# Minibinder substitutions against a Bacteroidota cupin domain-containing protein

Target sequence: MWQHPFYGPSEDQEYYFKERCHILEVINHPEAPAISLARARVEPGVTTVLHAVARTEVYYVLEGRGVARVGDQEYTLGQGQAAYISPGTPQQISNTEATDLVFLAICSPRFTPESYTDLGEK

Starting binder sequence: SNPPKLPNWLIDTLEKIIPIMARFVAEHGDEGGKEMLQALQDLLPLAIKYRAEEKAIEAAEKAANQ

Folding the sequences together gives this model.
Amino acid sequence: MWQHPFYGPSEDQEYYFKERCHILEVINHPEAPAISLARARVEPGVTTVLHAVARTEVYYVLEGRGVARVGDQEYTLGQGQAAYISPGTPQQISNTEATDLVFLAICSPRFTPESYTDLGEK
Amino acid sequence: SNPPKLPNWLIDTLEKIIPIMARFVAEHGDEGGKEMLQALQDLLPLAIKYRAEEKAIEAAEKAANQ
Repeated sequence: MWQHPFYGPSEDQEYYFKERCHILEVINHPEAPAISLARARVEPGVTTVLHAVARTEVYYVLEGRGVARVGDQEYTLGQGQAAYISPGTPQQISNTEATDLVFLAICSPRFTPESYTDLGEK
Repeated sequence: SNPPKLPNWLIDTLEKIIPIMARFVAEHGDEGGKEMLQALQDLLPLAIKYRAEEKAIEAAEKAANQ
């Protein structure tokens, strides 16, 4: 539980993450350890790096359409659709469309760099 | 210059995600899902509260500026 007002991020705080997507952290603060929300933007034709996160995670699509690989399963997600990803499950998402794929990555507890494992090696 | 405001879409999105998660938890009983649902349910009223405070500040500033 967090007790301070938070302010929304500015668009100029968006950064390119080595996972091959653009990240805007909407909510991610040590004073709010229970949850984080990041907006991910994947350009046309891009597939993110295969990875795992040591958090319960949900992808919720805000714009566009993508194919999420979650463990051995594959889900086509459009606007308003979600994929649930249990901790440690290999995950990856592909944008095969002609416009940006924009989704919300929700983690509980909050995402930290230590929770991320790059699985795309080899 | 004012601090960045909460994204207008955030509250609407939380209101859409919470029932999706509630249905998932009811159908699967997943403990990680229960924890996320609780965190979302805690977050929504805080987001609404801070948005209302932003609106009140904006209204006061608009009235003062004519």

All structures and changes in binding described here were predicted computationally, not measured in the lab.

## I20F and L43E

The first design combined I20F in the binder's first helix with L43E in its second, and the predicted effect was negative. I20 had rested against target Y60 and L43 against target I27. In a shifted pose, F20 met target A82, E43 met target M1 and W2, and binder W9 lost target V26 and L104. A charged glutamate was probably a poor partner for isoleucine, although the bulkier F20 could also have moved the binder. Neither substitution was kept.

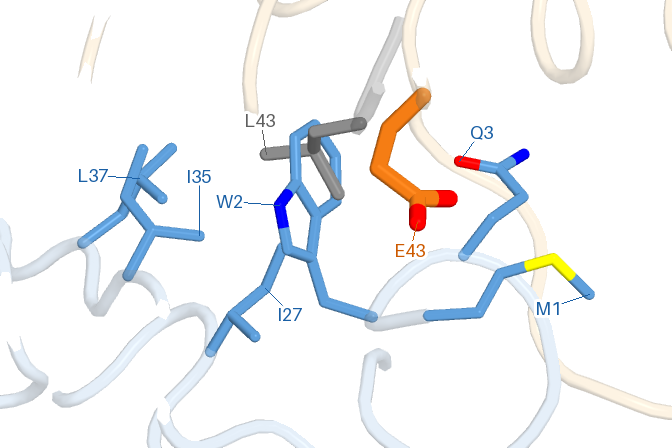
Binder substitution L43E near target M1, W2 and I27, with the old side chain in gray, the new one in orange and target residues in blue. Throughout, dashed lines are the polar contacts of just the one model drawn; the description keeps to bonds found in a majority of the models.

## D30V and M36F

Pairing D30V with M36F had a negative predicted effect. D30, in the loop between the binder's helices, had hydrogen-bonded to target Y84, whereas valine could only pack against it. In the second helix, F36 retained methionine's contacts with target T56, E57, V58, I106, C107 and S108. The missing hydrogen bond may have contributed, but binder I20 also lost target Y60, and the two substitutions could not be separated. The parent sequence stayed unchanged.

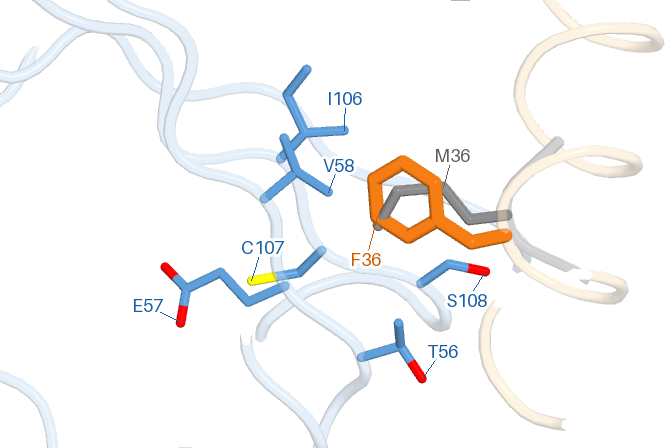
Binder M36F among target T56, E57, V58, I106, C107 and S108.

## T13I and Y50R

With T13I and Y50R, the predicted effect was neutral. In the first helix, isoleucine kept threonine's contact with target Y60 and added target L62. In the second, arginine made no consistent contact where tyrosine had touched target W2 and H4. A hydrophobic gain may have offset an aromatic loss, or neither mattered much. The pair was not carried forward.

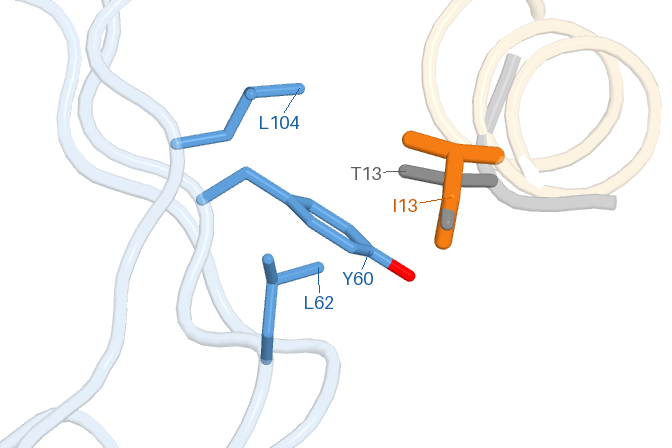
Binder T13I beside target Y60, L62 and L104.

## P3L and L40K

The predicted effect of P3L with L40K was strongly negative, and the pair was dropped. The binder could no longer be placed reliably, so its new contacts were unknown. P3, near the binder's N terminus, had made no consistent contact, while L40 in the second helix had packed against target I35. Burying a lysine's charge against that nonpolar residue seemed the likelier problem, though losing a rigid proline could also have mattered.

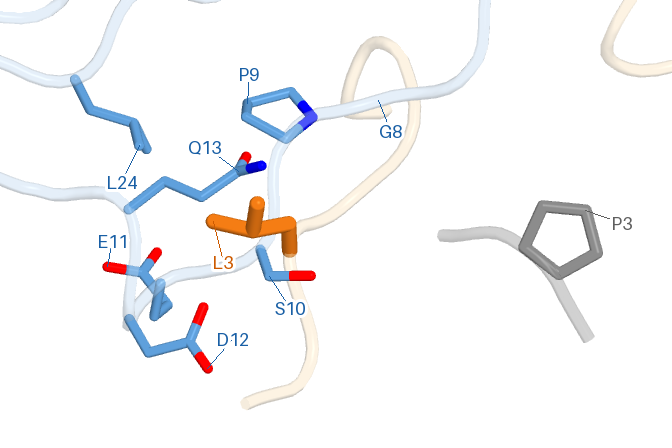
Binder P3L, laid onto the parent's pose, near target G8, P9, S10 and E11.

## L6E and G33F

L6E and G33F together were predicted to have essentially no effect. Near the start of the first helix, glutamate gave up leucine's contact with target F6. In the second helix, G33 had made a backbone hydrogen bond to target Y84; phenylalanine instead packed against target T56, V58, Y84 and I85. Binder D30 lost its hold on target Y84, hydrogen bond included, and binder I20 lost target Y60. The new packing may have compensated for these losses. The parent sequence was retained.

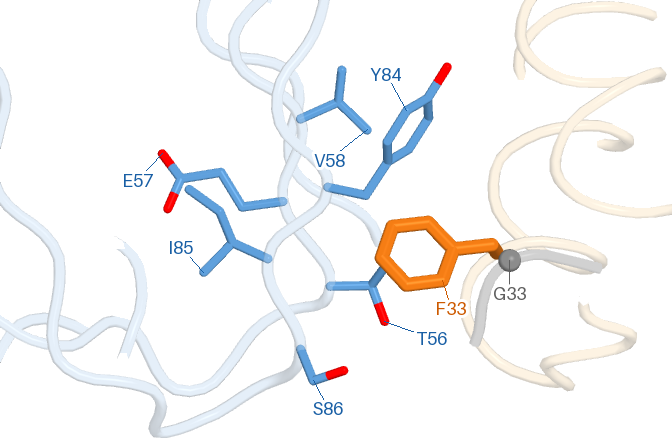
Binder G33F beside target T56, V58, Y84 and I85.

## L6Q and P7Y

For the neighboring substitutions L6Q and P7Y, the predicted effect was positive. Binder L6 had touched target F6, and binder P7 target P9, both in a loop near the target's N terminus. Now Q6 lay against target G8, the new tyrosine took over target F6, and binder L10 gained target I27. Packing between the two aromatic rings plausibly helped, although neither substitution was tested alone. This design became the parent sequence.

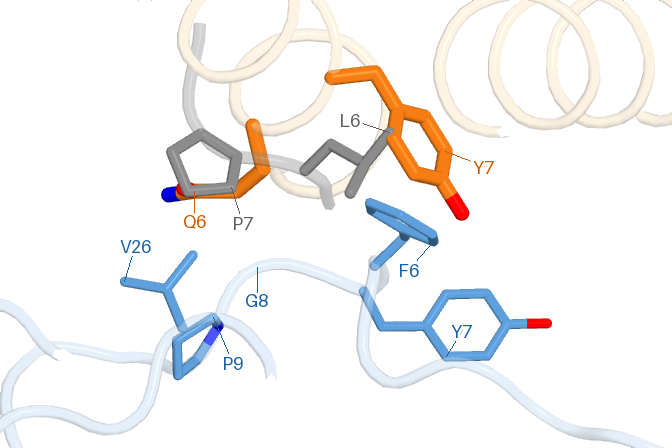
Binder L6Q and P7Y alongside target F6, Y7, G8, P9 and V26.

## Q6F and F24H

Q6F, made together with F24H, had a positive predicted effect. Where glutamine had reached only target G8, phenylalanine covered target G8, P9 and V26. Binder Y7 also gained hydrogen bonds to target H4 and to the backbone of target F6. Late in the first helix, H24 packed against target Y84 as F24 had. The contact changes suggested that a broad nonpolar ring suited the target's glycine, proline and valine, but histidine may have contributed too. Both substitutions entered the parent sequence.

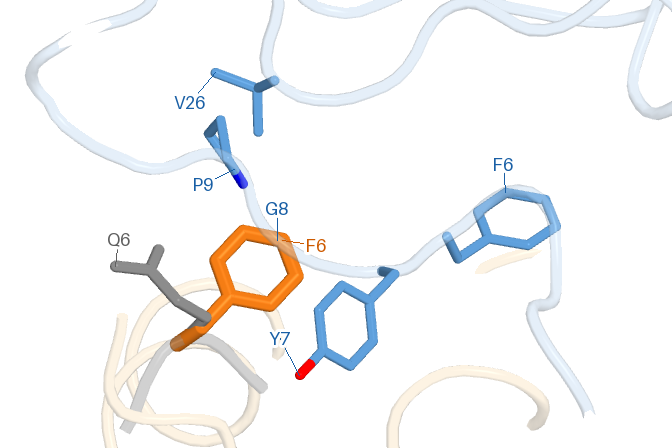
Binder Q6F with target F6, Y7, G8, P9 and V26.

## I17V and A26E

The design carrying I17V and A26E, both in the first helix, was predicted to be neutral. Valine, one carbon smaller than isoleucine, still reached target Y60 and I106. Binder position 26 made no consistent contact as either alanine or glutamate. A smaller hydrophobic residue and a charge outside the interface thus seemed tolerated, but neither was adopted.

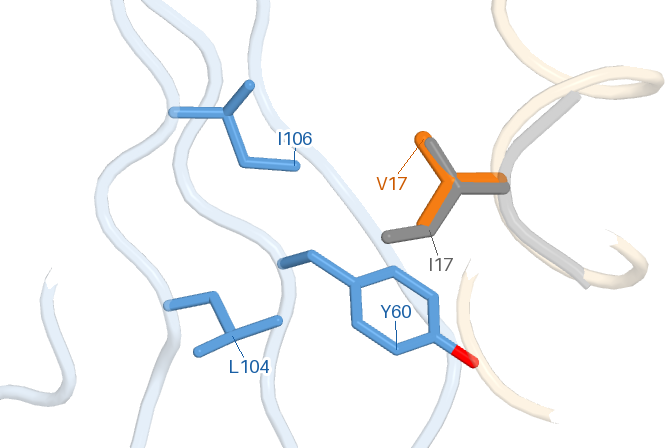
Binder I17V next to target Y60, L104 and I106.

## W9Y and M21Y

Two tyrosine substitutions in the first helix, W9Y and M21Y, had a strongly negative predicted effect. No dependable pose emerged. W9 had spanned the hydrophobic target residues V26, L62 and L104, and M21 had packed against target Y84. Tyrosine may have been too small and polar to replace tryptophan, too rigid to replace methionine, or both. The parent sequence stood.

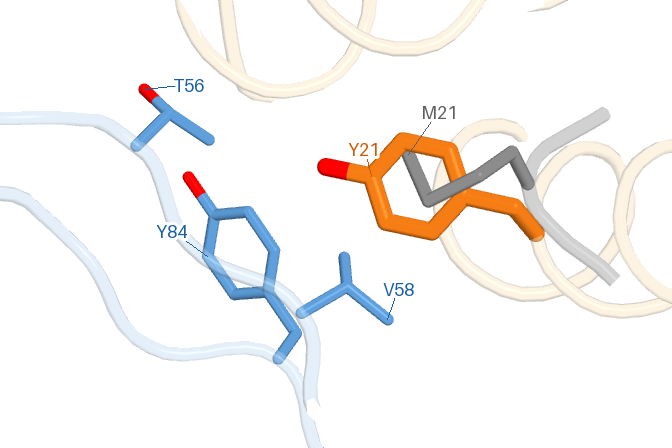
Binder M21Y near target T56, V58 and Y84.

## K16L and L40F

When K16L was combined with L40F, the predicted effect was negative. In the first helix, leucine only grazed target Y60, as lysine had. F40 kept target I35 and added target I106, but binder I17 lost that same I106, and binder Y7 lost its hydrogen bond to target H4. The larger ring may have displaced existing packing rather than filling empty space. Both substitutions were discarded.

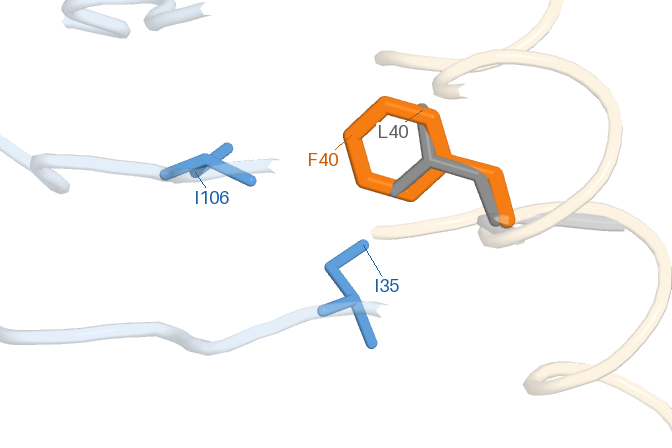
Binder L40F against target I35 and I106.

## M36F and E54R

M36F, this time with E54R, left predicted binding about the same. Phenylalanine again matched methionine's contacts, and position 54 in the binder's second helix only brushed target Y7 with either charge. Binder Y50 gained target P5, while binder Y7 lost its bond to target H4, I17 lost target I106 and D30 lost its packing on target Y84. The contacts did not explain why these losses cost so little. The result hinted that D30V lay behind the earlier decline with M36F, although the parent sequences differed. Nothing was carried forward.

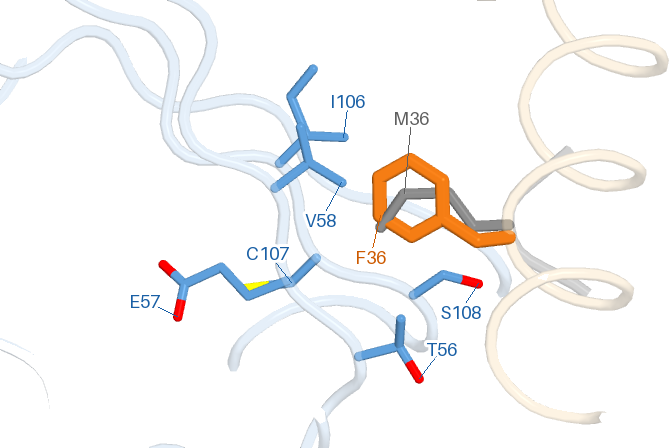
Binder M36F surrounded by target T56, E57, V58, I106, C107 and S108.

## L46K and E54D

Neutral was the predicted effect of L46K with E54D, both in the second helix. Lysine gave up leucine's packing against target F6, and the shorter aspartate lost glutamate's marginal contact with target Y7. Both contacts appeared dispensable, perhaps because binder L43 and Y50 also covered target F6. The parent sequence remained as it was.

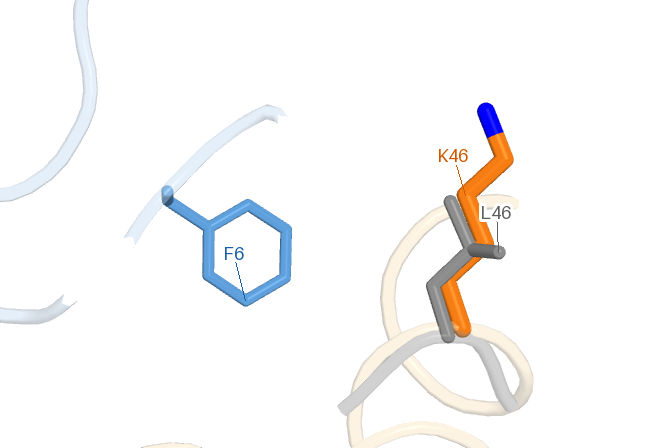
Binder L46K near target F6.

## F6L and L43M

F6L with L43M gave a negative predicted effect. Leucine at binder position 6 kept target G8 but lost P9 and V26, and binder W9 lost target L62. M43 retained target F6 and I27 and added I35 and L37. That broader contact did not rescue the design, which was consistent with the ring at binder position 6 mattering, though methionine could have carried its own cost. Neither substitution was retained.

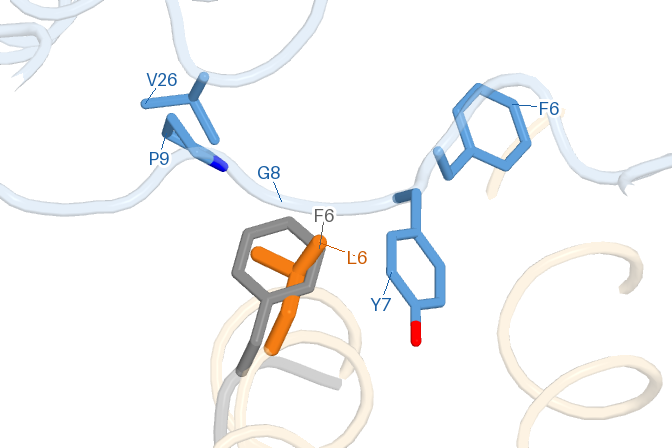
Binder F6L beside target G8, P9 and V26.

## M36Y and L43A

The predicted effect was negative for M36Y and L43A. Y36 kept methionine's contacts and added a hydrogen bond to the backbone of target I106. A43 still touched target F6 but no longer reached I27. Binder F6, L10 and Y50 picked up contacts, but binder W9, I17 and D30 lost packing on target L62, I106 and Y84, respectively. Thinner hydrophobic packing may have outweighed the new bond, and the pair was set aside.

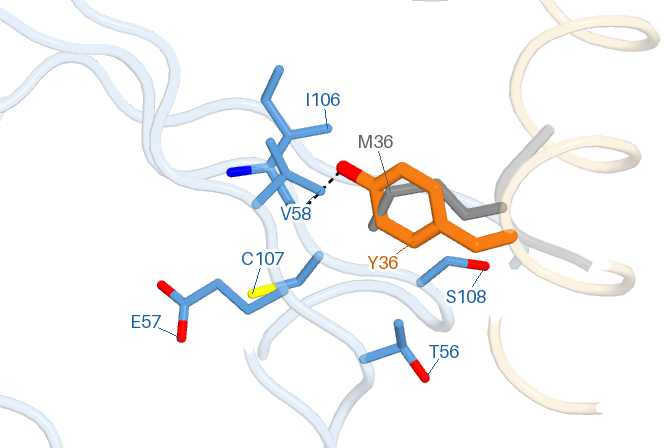
Binder M36Y with target T56, E57, V58, I106, C107 and S108.

## M36R and L40E

Introducing M36R and L40E had a strongly negative predicted effect, leaving the binder without a reliable pose. M36 had lain across target strand residues including V58 and I106, with L40 roughly a helical turn away on target I35. Charges probably suited this largely nonpolar patch poorly, even with target E57 nearby as a possible partner for arginine. The parent sequence was kept.

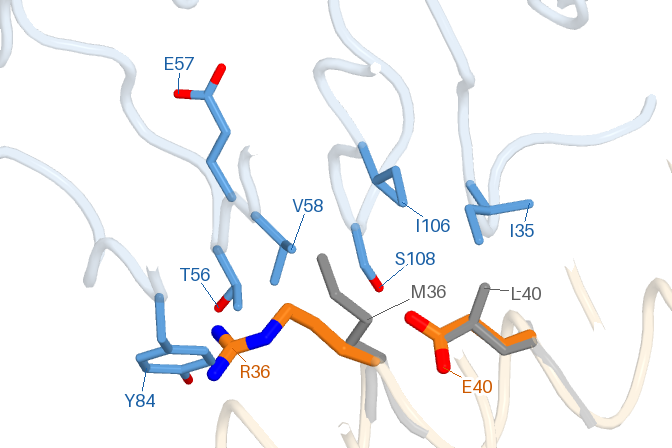
Binder M36R and L40E, laid onto the parent's pose, near target I35, E57, V58 and I106.

## I17K and M36I

For I17K with M36I, the predicted effect was strongly negative, and the binder's placement was uncertain. Lysine put a charge where I17 had packed against target Y60 and I106. Isoleucine, branched close to the backbone, may also have lacked the reach of methionine or an aromatic ring at binder position 36. Either could have been responsible, and neither was kept.

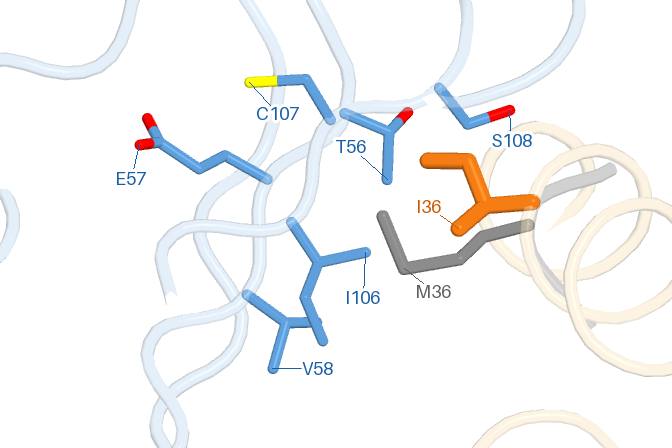
Binder M36I, laid onto the parent's pose, among target T56, V58, I106 and S108.

## Final sequence and target preferences

The best design was the one produced by Q6F and F24H, which differed from the start by L6F, P7Y and F24H. Its predicted binding was far better than the starting binder's, and its interface was modelled with confidence.

Final binder sequence: SNPPKFYNWLIDTLEKIIPIMARHVAEHGDEGGKEMLQALQDLLPLAIKYRAEEKAIEAAEKAANQ

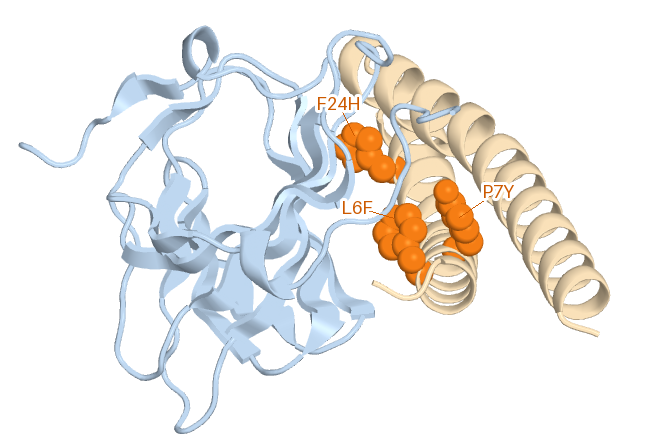
The final complex, with the target in pale blue, the binder in pale orange and side chains that differ from the start as orange spheres.

Because substitutions came in pairs, preferences at single positions remained inferences. The predictions favored aromatic residues against the target's N-terminal loop: phenylalanine at binder position 6 over target G8, P9 and V26, and tyrosine at position 7, able to hydrogen-bond to target H4 and the backbone of target F6.

Elsewhere, they favored keeping the binder's hydrophobic face. This meant tryptophan at 9 for target V26, L62 and L104, isoleucine or valine at 17 for target Y60 and I106, and methionine or possibly phenylalanine at 36 for the patch around target V58 and I106. Leucines at binder positions 40 and 43 suited target I35 and I27, while binder M21, H24, D30 and G33 surrounded target Y84 with packing and hydrogen bonds.

The predictions disfavored designs with charges at binder positions 17, 36, 40 or 43, the double tyrosine substitution at 9 and 21, and added bulk at 20 or 40. Charged residues were tolerated at binder positions 26, 46 and 54, outside the interface or at its edge.